Engineer: The target is a bacterial protein containing a tryptophan synthase beta chain-like PALP domain, and the binder is a 72-residue minibinder.

The target sequence, possibly one domain of the protein, is: MIRIPDAASIAAIRLLRDRTGLVAGGSTGTNLYGALRIVCEMRATGQTGSVVTLLCDAGERYAQSYFDDAWLRDNHLDIDPYRRVIERAFDTGMWVDT

The starting binder is: SPPVIKLLIKEFKDSKGNVLKILIIAYSEEPEKKAKKLFKKLEKMVKEGASIEEIKEEAKKYAKEYIDINNN

The two are predicted to dock like this:
């Protein structure tokens, strides 16, 4: 099992809000980041299919902080590399890690 | 150009008022069609009285057919 950094999870929940309007929490972000990697790997190896995950939290506890760039900076959470990875994944289906 | 990966989201509410949202990530037309079929099946299950716990278990079966990422 590969551990997903907090910054990657935050990048994923920001992408989810930007693309769907849905505000979710850290566990959803972790699942989404992992699901995007798996879908891209399936594409790269010629597998067909989809990935199912659950939206199991509302994100309310940290929603204000996760969308606050100053808070992220103060907590040493640089999401930009992970944001670029998942944006490329969405646009191209290619997973190019940091 | 349009995104290669698609997100499909559906909300389910049982008779007790419990709510579950399911997110499916699909990268082509065939997985997207299967995801929509799953959502229709789950809607029918709720109409027939299924609990959110039963909906979770059915969705997990679908994930195992393609690739299950919800490891513990």
């Amino acid at each position: 099992m590969i551990r997903i950094p907090d910054a990657a999870s935050i990048a994923a929940i920001r992408l989810l809000r930007d693309r769907t309007g849905l505000v979710a929490g850290g566990s959803t972000g972790t699942n989404l980041y992992g699901a995007l990697r798996i879908v891209c790997e399936m594409r790269a190896t010629g597998q067909t299919g989809s990935v199912v995950t659950l939206l199991c939290d509302a994100g309310e506890r940290y929603a204000q902080s996760y969308f606050d760039d100053a808070w992220l900076r103060d907590n040493h959470l640089d999401i930009d590399p992970y944001r670029r990875v998942i944006e490329r994944a969405f646009d191209t289906g290619m997973w190019v890690d940091t | 150009s349009p995104p290669v990966i698609k997100l499909l989201i559906k909300e389910f509410k049982d008779s007790k008022g419990n709510v579950l949202k399911i997110l499916i990530i699909a990268y082509s037309e065939e997985p997207e069609k299967k995801a929509k079929k799953l959502f229709k099946k789950l809607e029918k299950m709720v109409k027939e009285g299924a609990s959110i716990e039963e909906i979770k278990e059915e969705a997990k079966k679908y994930a195992k057919e393609y690739i299950d990422i919800n490891n513990n």

Where does the binder sit?

Analyst: Along the target strand from Ser50 to Leu54, and against neighbouring helices bearing Leu32, Ala35, Val39 and Phe90. The binder's second strand pairs with that target strand through backbone hydrogen bonds. All structures and outcomes here come from computation, not measurement.

Engineer: Each variant is compared with the incumbent, the best design so far. What does L23Q do?

Analyst: It ranks about level, so the starting design stays. On the binder's second strand, Leu23 rests against target Thr53 and Leu55. Glutamine keeps the backbone bond to Thr53 and trades the packing for another hydrogen bond to it, which may be an even exchange.

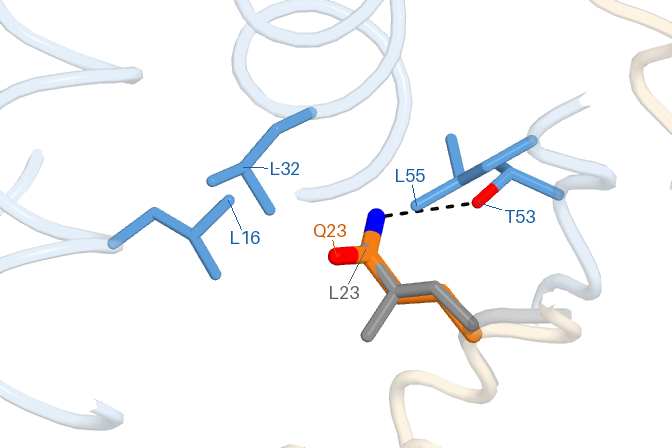
L23Q, with the old side chain gray, the new one orange, and target Leu16, Leu32, Thr53 and Leu55 blue. Here and below, any dashes link polar atoms that lie close in one sampled model; some don't hold up in repeat predictions, and the text doesn't count them.

Engineer: And Y27H, in the loop after that strand?

Analyst: It comes out ahead in the prediction and becomes the incumbent. Tyrosine lies against target Val39 and Arg43 and hydrogen-bonds to the backbone of Gln47. Histidine does the same and also meets target Met42. The smaller ring may fit better beside this helix.

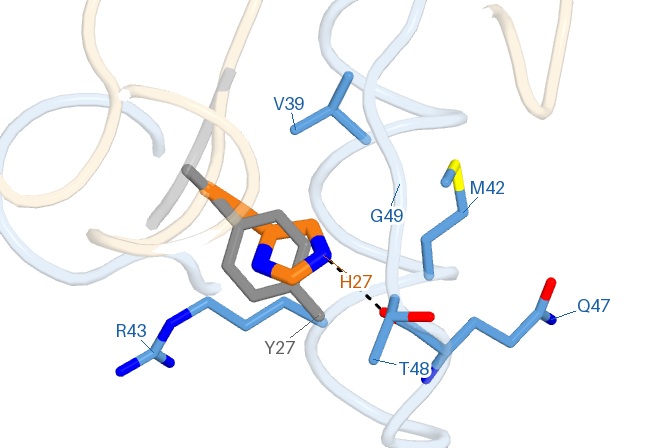
Y27H beside target Val39, Met42, Arg43 and Gln47.

Engineer: What about I22L, back on the second strand?

Analyst: Predicted binding is essentially unchanged, and the binder keeps Ile22. Either side chain touches target Leu54, which suggests that this hydrophobic contact is indifferent to where the chain branches.

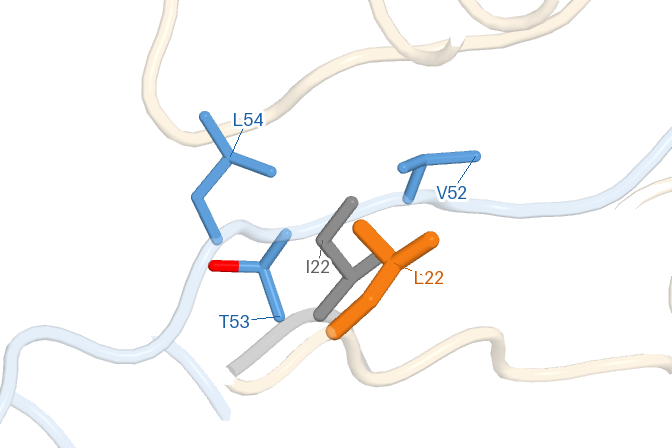
I22L near target Val52, Thr53 and Leu54.

Engineer: How do I25L and E65K fare together?

Analyst: The pair is predicted to improve binding, and both are carried forward. On the second strand, Ile25 touches target Ala35 and Val39. Leucine also reaches Leu32, Leu36 and Phe90 there, keeping the backbone bond to target Val51. On the third strand, Glu65 meets target Ile38 and Val51 and pairs with the backbone of Val52, whereas lysine makes no lasting contact. Better filling of the hydrophobic pocket by leucine is a plausible reason, but neither substitution is isolated.

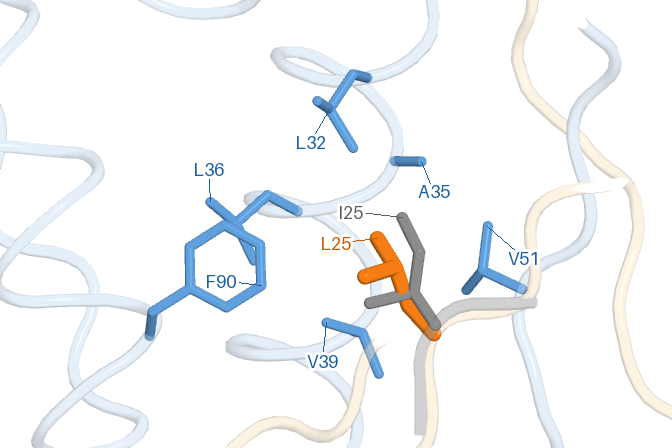
I25L among target Leu32, Ala35, Leu36, Val39, Val51 and Phe90.

Engineer: What happens with K21Y?

Analyst: The ranking hardly moves, so Lys21 stays. Both residues lie against target Leu22 and Leu55 from the binder's second strand, with a backbone bond to Leu55. The ring finds no new partner.

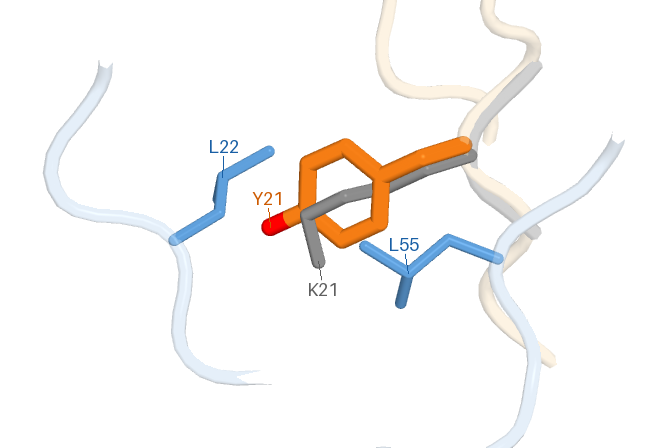
K21Y next to target Leu22 and Leu55.

Engineer: And H27Y, restoring the original loop residue?

Analyst: That ranks lower, and His27 is retained. Tyrosine keeps target Arg43 and the bond to the Gln47 backbone but loses Val39 and Met42, while binder Ile5 loses target Cys40. With either isoleucine or leucine at binder position 25, then, the smaller ring seems to sit better here.

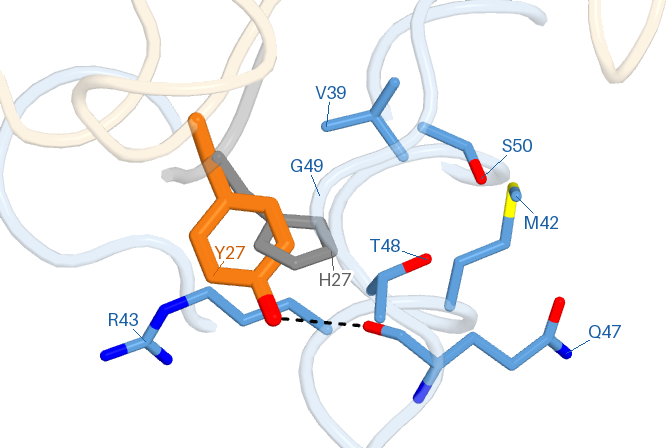
H27Y with target Val39, Met42, Arg43 and Gln47.

Engineer: What does K65Y do on the third strand?

Analyst: It is predicted to boost binding, giving a new incumbent. Where lysine has no stable partner, tyrosine lies against target Ile38, Met42 and Val51, hydrogen-bonds to Gln47, and makes backbone bonds with Ser50 and Val52. The ring probably covers this nonpolar patch and helps hold the strands together.

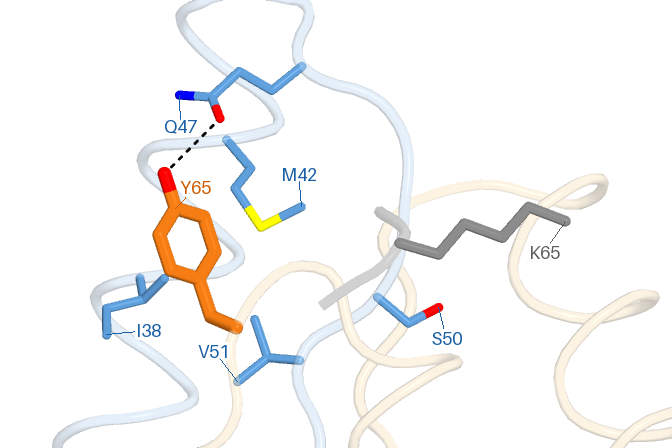
K65Y, with the old binder laid onto the new pose, near target Ile38, Met42, Gln47 and Val51.

Engineer: How about L25E?

Analyst: It comes out far behind in the prediction, and Leu25 stays. Glutamate gives up leucine's pocket and the backbone bond to target Val51, instead hydrogen-bonding to target Ser27 and touching Cys56 as the binder shifts position. The likely cause is the cost of burying a charge among hydrophobic side chains.

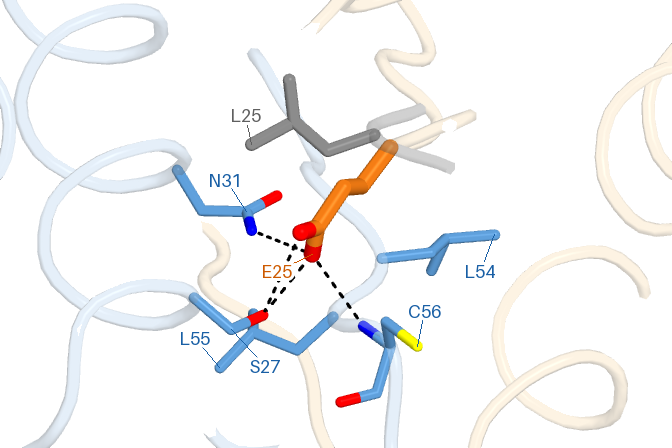
L25E, with the old binder laid onto the new pose, near target Ser27, Asn31 and Cys56.

Engineer: And I5V, in the binder's N-terminal loop?

Analyst: It ranks about the same and is not adopted. Valine loses isoleucine's contacts with target Cys40 and Gly93 but keeps Val39 and Phe90, including the backbone bond to Phe90. The lost contacts appear dispensable.

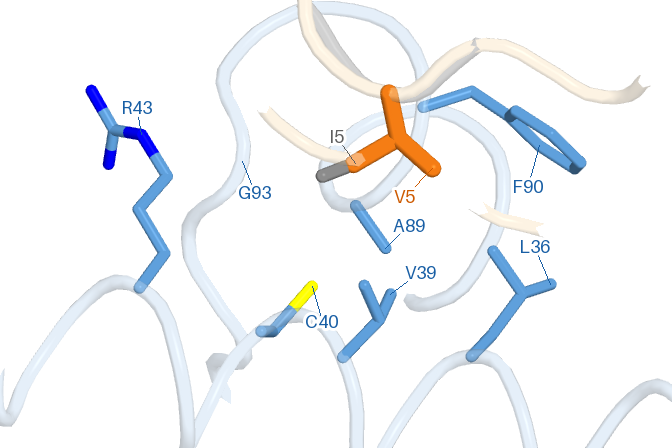
I5V beside target Val39, Cys40, Phe90 and Gly93.

Engineer: What comes of L20R with I24K, both on the second strand?

Analyst: Together they are predicted to impair binding severely, so neither is kept. Leu20 touches target Leu54 and Cys56, and arginine keeps only Cys56. Lys24 retains isoleucine's contact with target Val52 and adds Ser50, while binder Tyr62 loses its hold on both. Charged side chains may suit this largely nonpolar surface poorly, and lysine may displace Tyr62, but their shares of the loss cannot be separated.

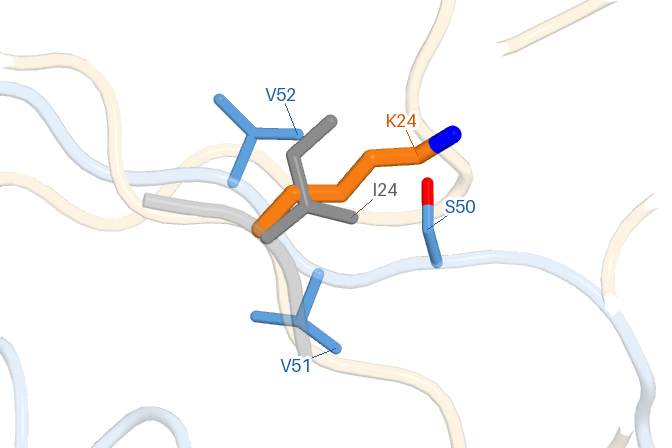
I24K facing target Ser50, Val51 and Val52.

Engineer: What about I5L?

Analyst: The prediction is about even, leaving Ile5 in place. Leucine exchanges target Cys40 for Ala89 and preserves Val39, Gly93 and the packing and backbone bond with Phe90. This loop position seems to accept various aliphatic shapes.

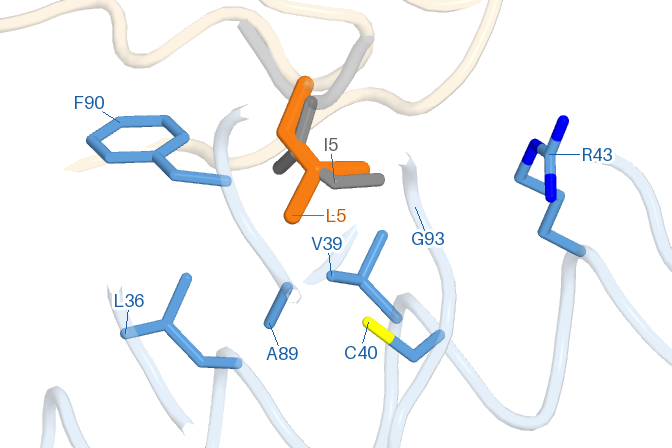
I5L beside target Val39, Cys40, Ala89, Phe90 and Gly93.

Engineer: And A59E, in the binder's second helix?

Analyst: This variant ranks lower and is dropped. Alanine only grazes target Val52, and glutamate only grazes Val52 and Leu54, so the local contacts do not explain it. Farther away, binder Ile67 loses target Ile38, and binder Ile69 loses target Thr30 and Asn31, hinting at an indirect effect.

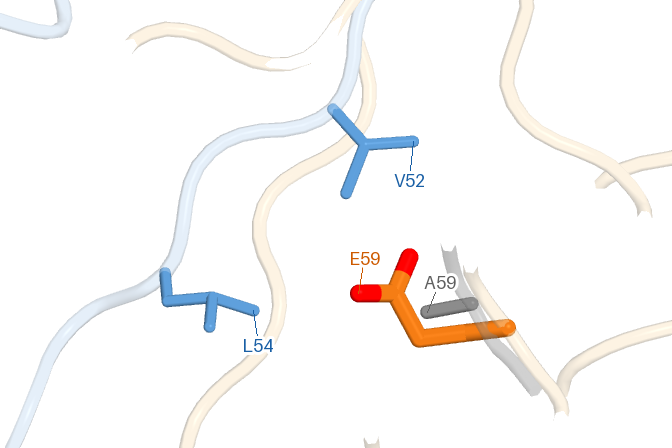
A59E near target Val52 and Leu54.

Engineer: How does L25V compare?

Analyst: It is predicted to diminish binding sharply, so the incumbent stands. Valine keeps the backbone bond to target Val51 and touches Ala35 and Val39, but falls short of Leu32, Leu36 and Phe90. Being hydrophobic is apparently not enough without the length to fill this pocket.

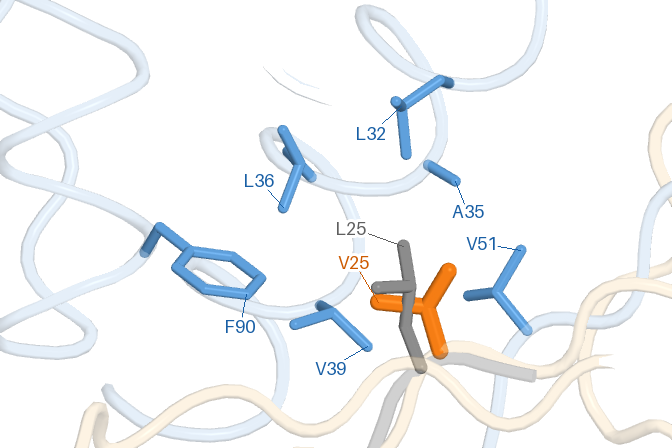
L25V among target Leu32, Ala35, Leu36, Val39 and Phe90.

Engineer: What does Y65F do?

Analyst: It makes no appreciable difference to the ranking, and Tyr65 stays. Removing the hydroxyl removes the hydrogen bond to target Gln47, while the backbone pairing and the contacts with target Ile38, Met42 and Val51 persist. That points to the ring as the useful part of tyrosine.

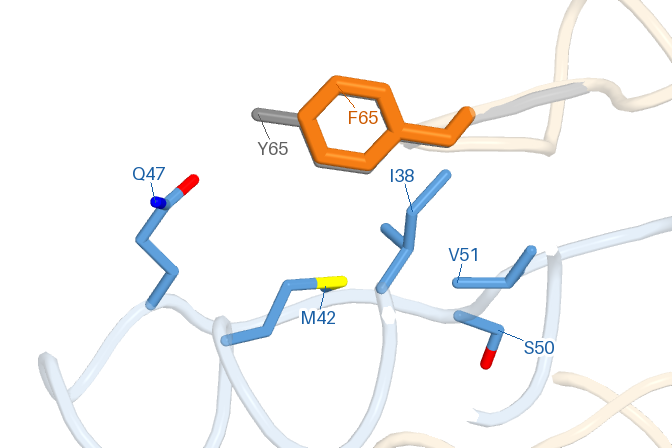
Y65F with target Ile38, Met42, Gln47 and Val51.

Engineer: And I24Y combined with Y65F?

Analyst: That combination ranks far lower and is set aside. Phe65 behaves as it does alone, where it is neutral, so suspicion falls on I24Y. Tyr24 keeps target Val52 and adds packing and a hydrogen bond with Ser50. However, binder Tyr62 loses that serine, and binder Leu25 loses target Phe90. As with lysine, a longer side chain at position 24 may crowd its neighbours.

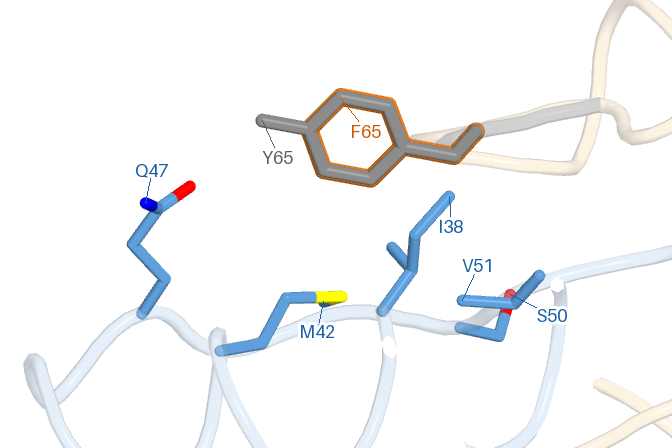
Y65F in the paired variant, near target Ile38, Met42, Gln47 and Val51.

Engineer: What about Y66A, on the third strand?

Analyst: It comes out behind in the prediction, so Tyr66 remains. Tyrosine covers target Val52 and Leu54, whereas alanine merely brushes Val52. Contacts elsewhere come and go, but uncovering this hydrophobic face of the target strand is the simplest reading.

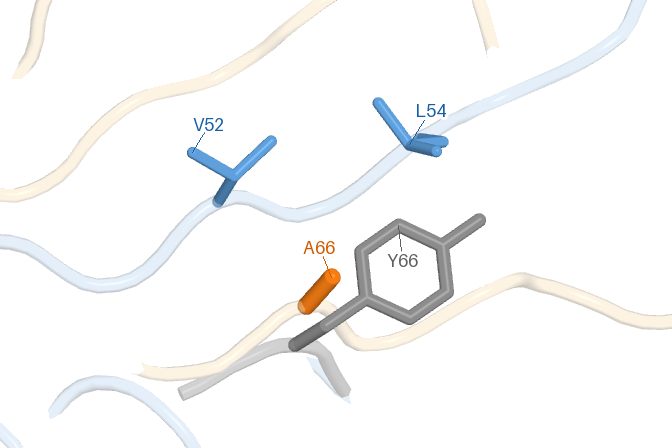
Y66A opposite target Val52 and Leu54.

Engineer: How does L25N fare?

Analyst: The prediction puts it far behind the incumbent, which keeps Leu25. The binder adopts a different pose, with asparagine hydrogen-bonded to the backbone of target Ser27 and all of leucine's pocket contacts gone. Asparagine is uncharged and close to leucine in size, so polarity itself seems unwelcome in the pocket.

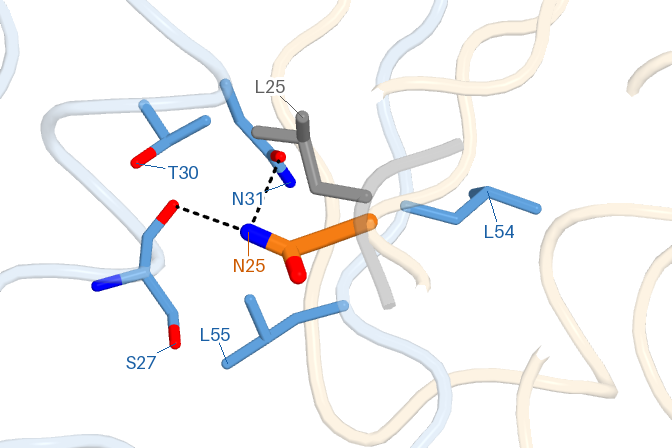
L25N, with the old binder laid onto the new pose, near target Ser27, Thr30 and Asn31.

Engineer: And Y62F, in the second helix?

Analyst: It ranks higher and takes over as incumbent. Phenylalanine still rests on target Ser50 and Val52, without tyrosine's hydrogen bond to Ser50. Elsewhere, binder Leu23 gains target Leu32 and binder Lys21 loses target Leu22. Perhaps the hydroxyl's bond does not repay the cost of removing it from water, though the contacts do not settle this.

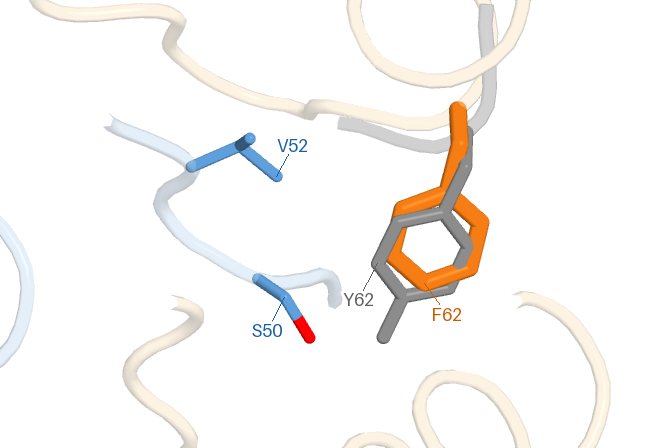
Y62F against target Ser50 and Val52.

Engineer: Which design is best overall?

Analyst: The one carrying I25L, Y27H, Y62F and E65Y, the last reached by way of lysine. It ranks far higher than the start, and its interface is predicted with confidence.

Its sequence is: SPPVIKLLIKEFKDSKGNVLKILILAHSEEPEKKAKKLFKKLEKMVKEGASIEEIKEEAKKFAKYYIDINNN

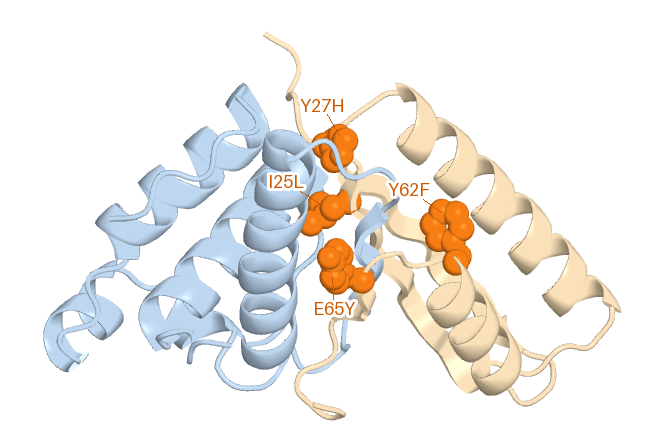
The whole final complex, with the target pale blue, the binder pale orange and side chains that differ from the start as orange spheres.

Engineer: So what does this target want from a binder?

Analyst: The predictions favor backbone pairing with the target strand, from the binder's second and third strands, surrounded by well-fitted hydrophobic side chains. At binder position 25 they favor leucine, reaching into the pocket of target Leu32, Ala35, Leu36, Val39 and Phe90. They also favor aromatic rings on the binder: tyrosine or phenylalanine at 65 over target Ile38, Met42 and Val51, phenylalanine at 62 over target Ser50 and Val52, and tyrosine at 66 over target Val52 and Leu54. Histidine is preferred to tyrosine at binder position 27.

Binder position 5 accepts isoleucine, leucine or valine beside target Phe90, and binder positions 21, 22 and 23 tolerate the substitutions tried. The predictions disfavor a short, polar or charged residue at 25, alanine at 66 and glutamate at 59. On the less direct evidence of paired substitutions, they favor keeping 20 and 24 aliphatic. Across these variants, nonpolar fit appears to matter more for predicted binding than an extra side-chain hydrogen bond.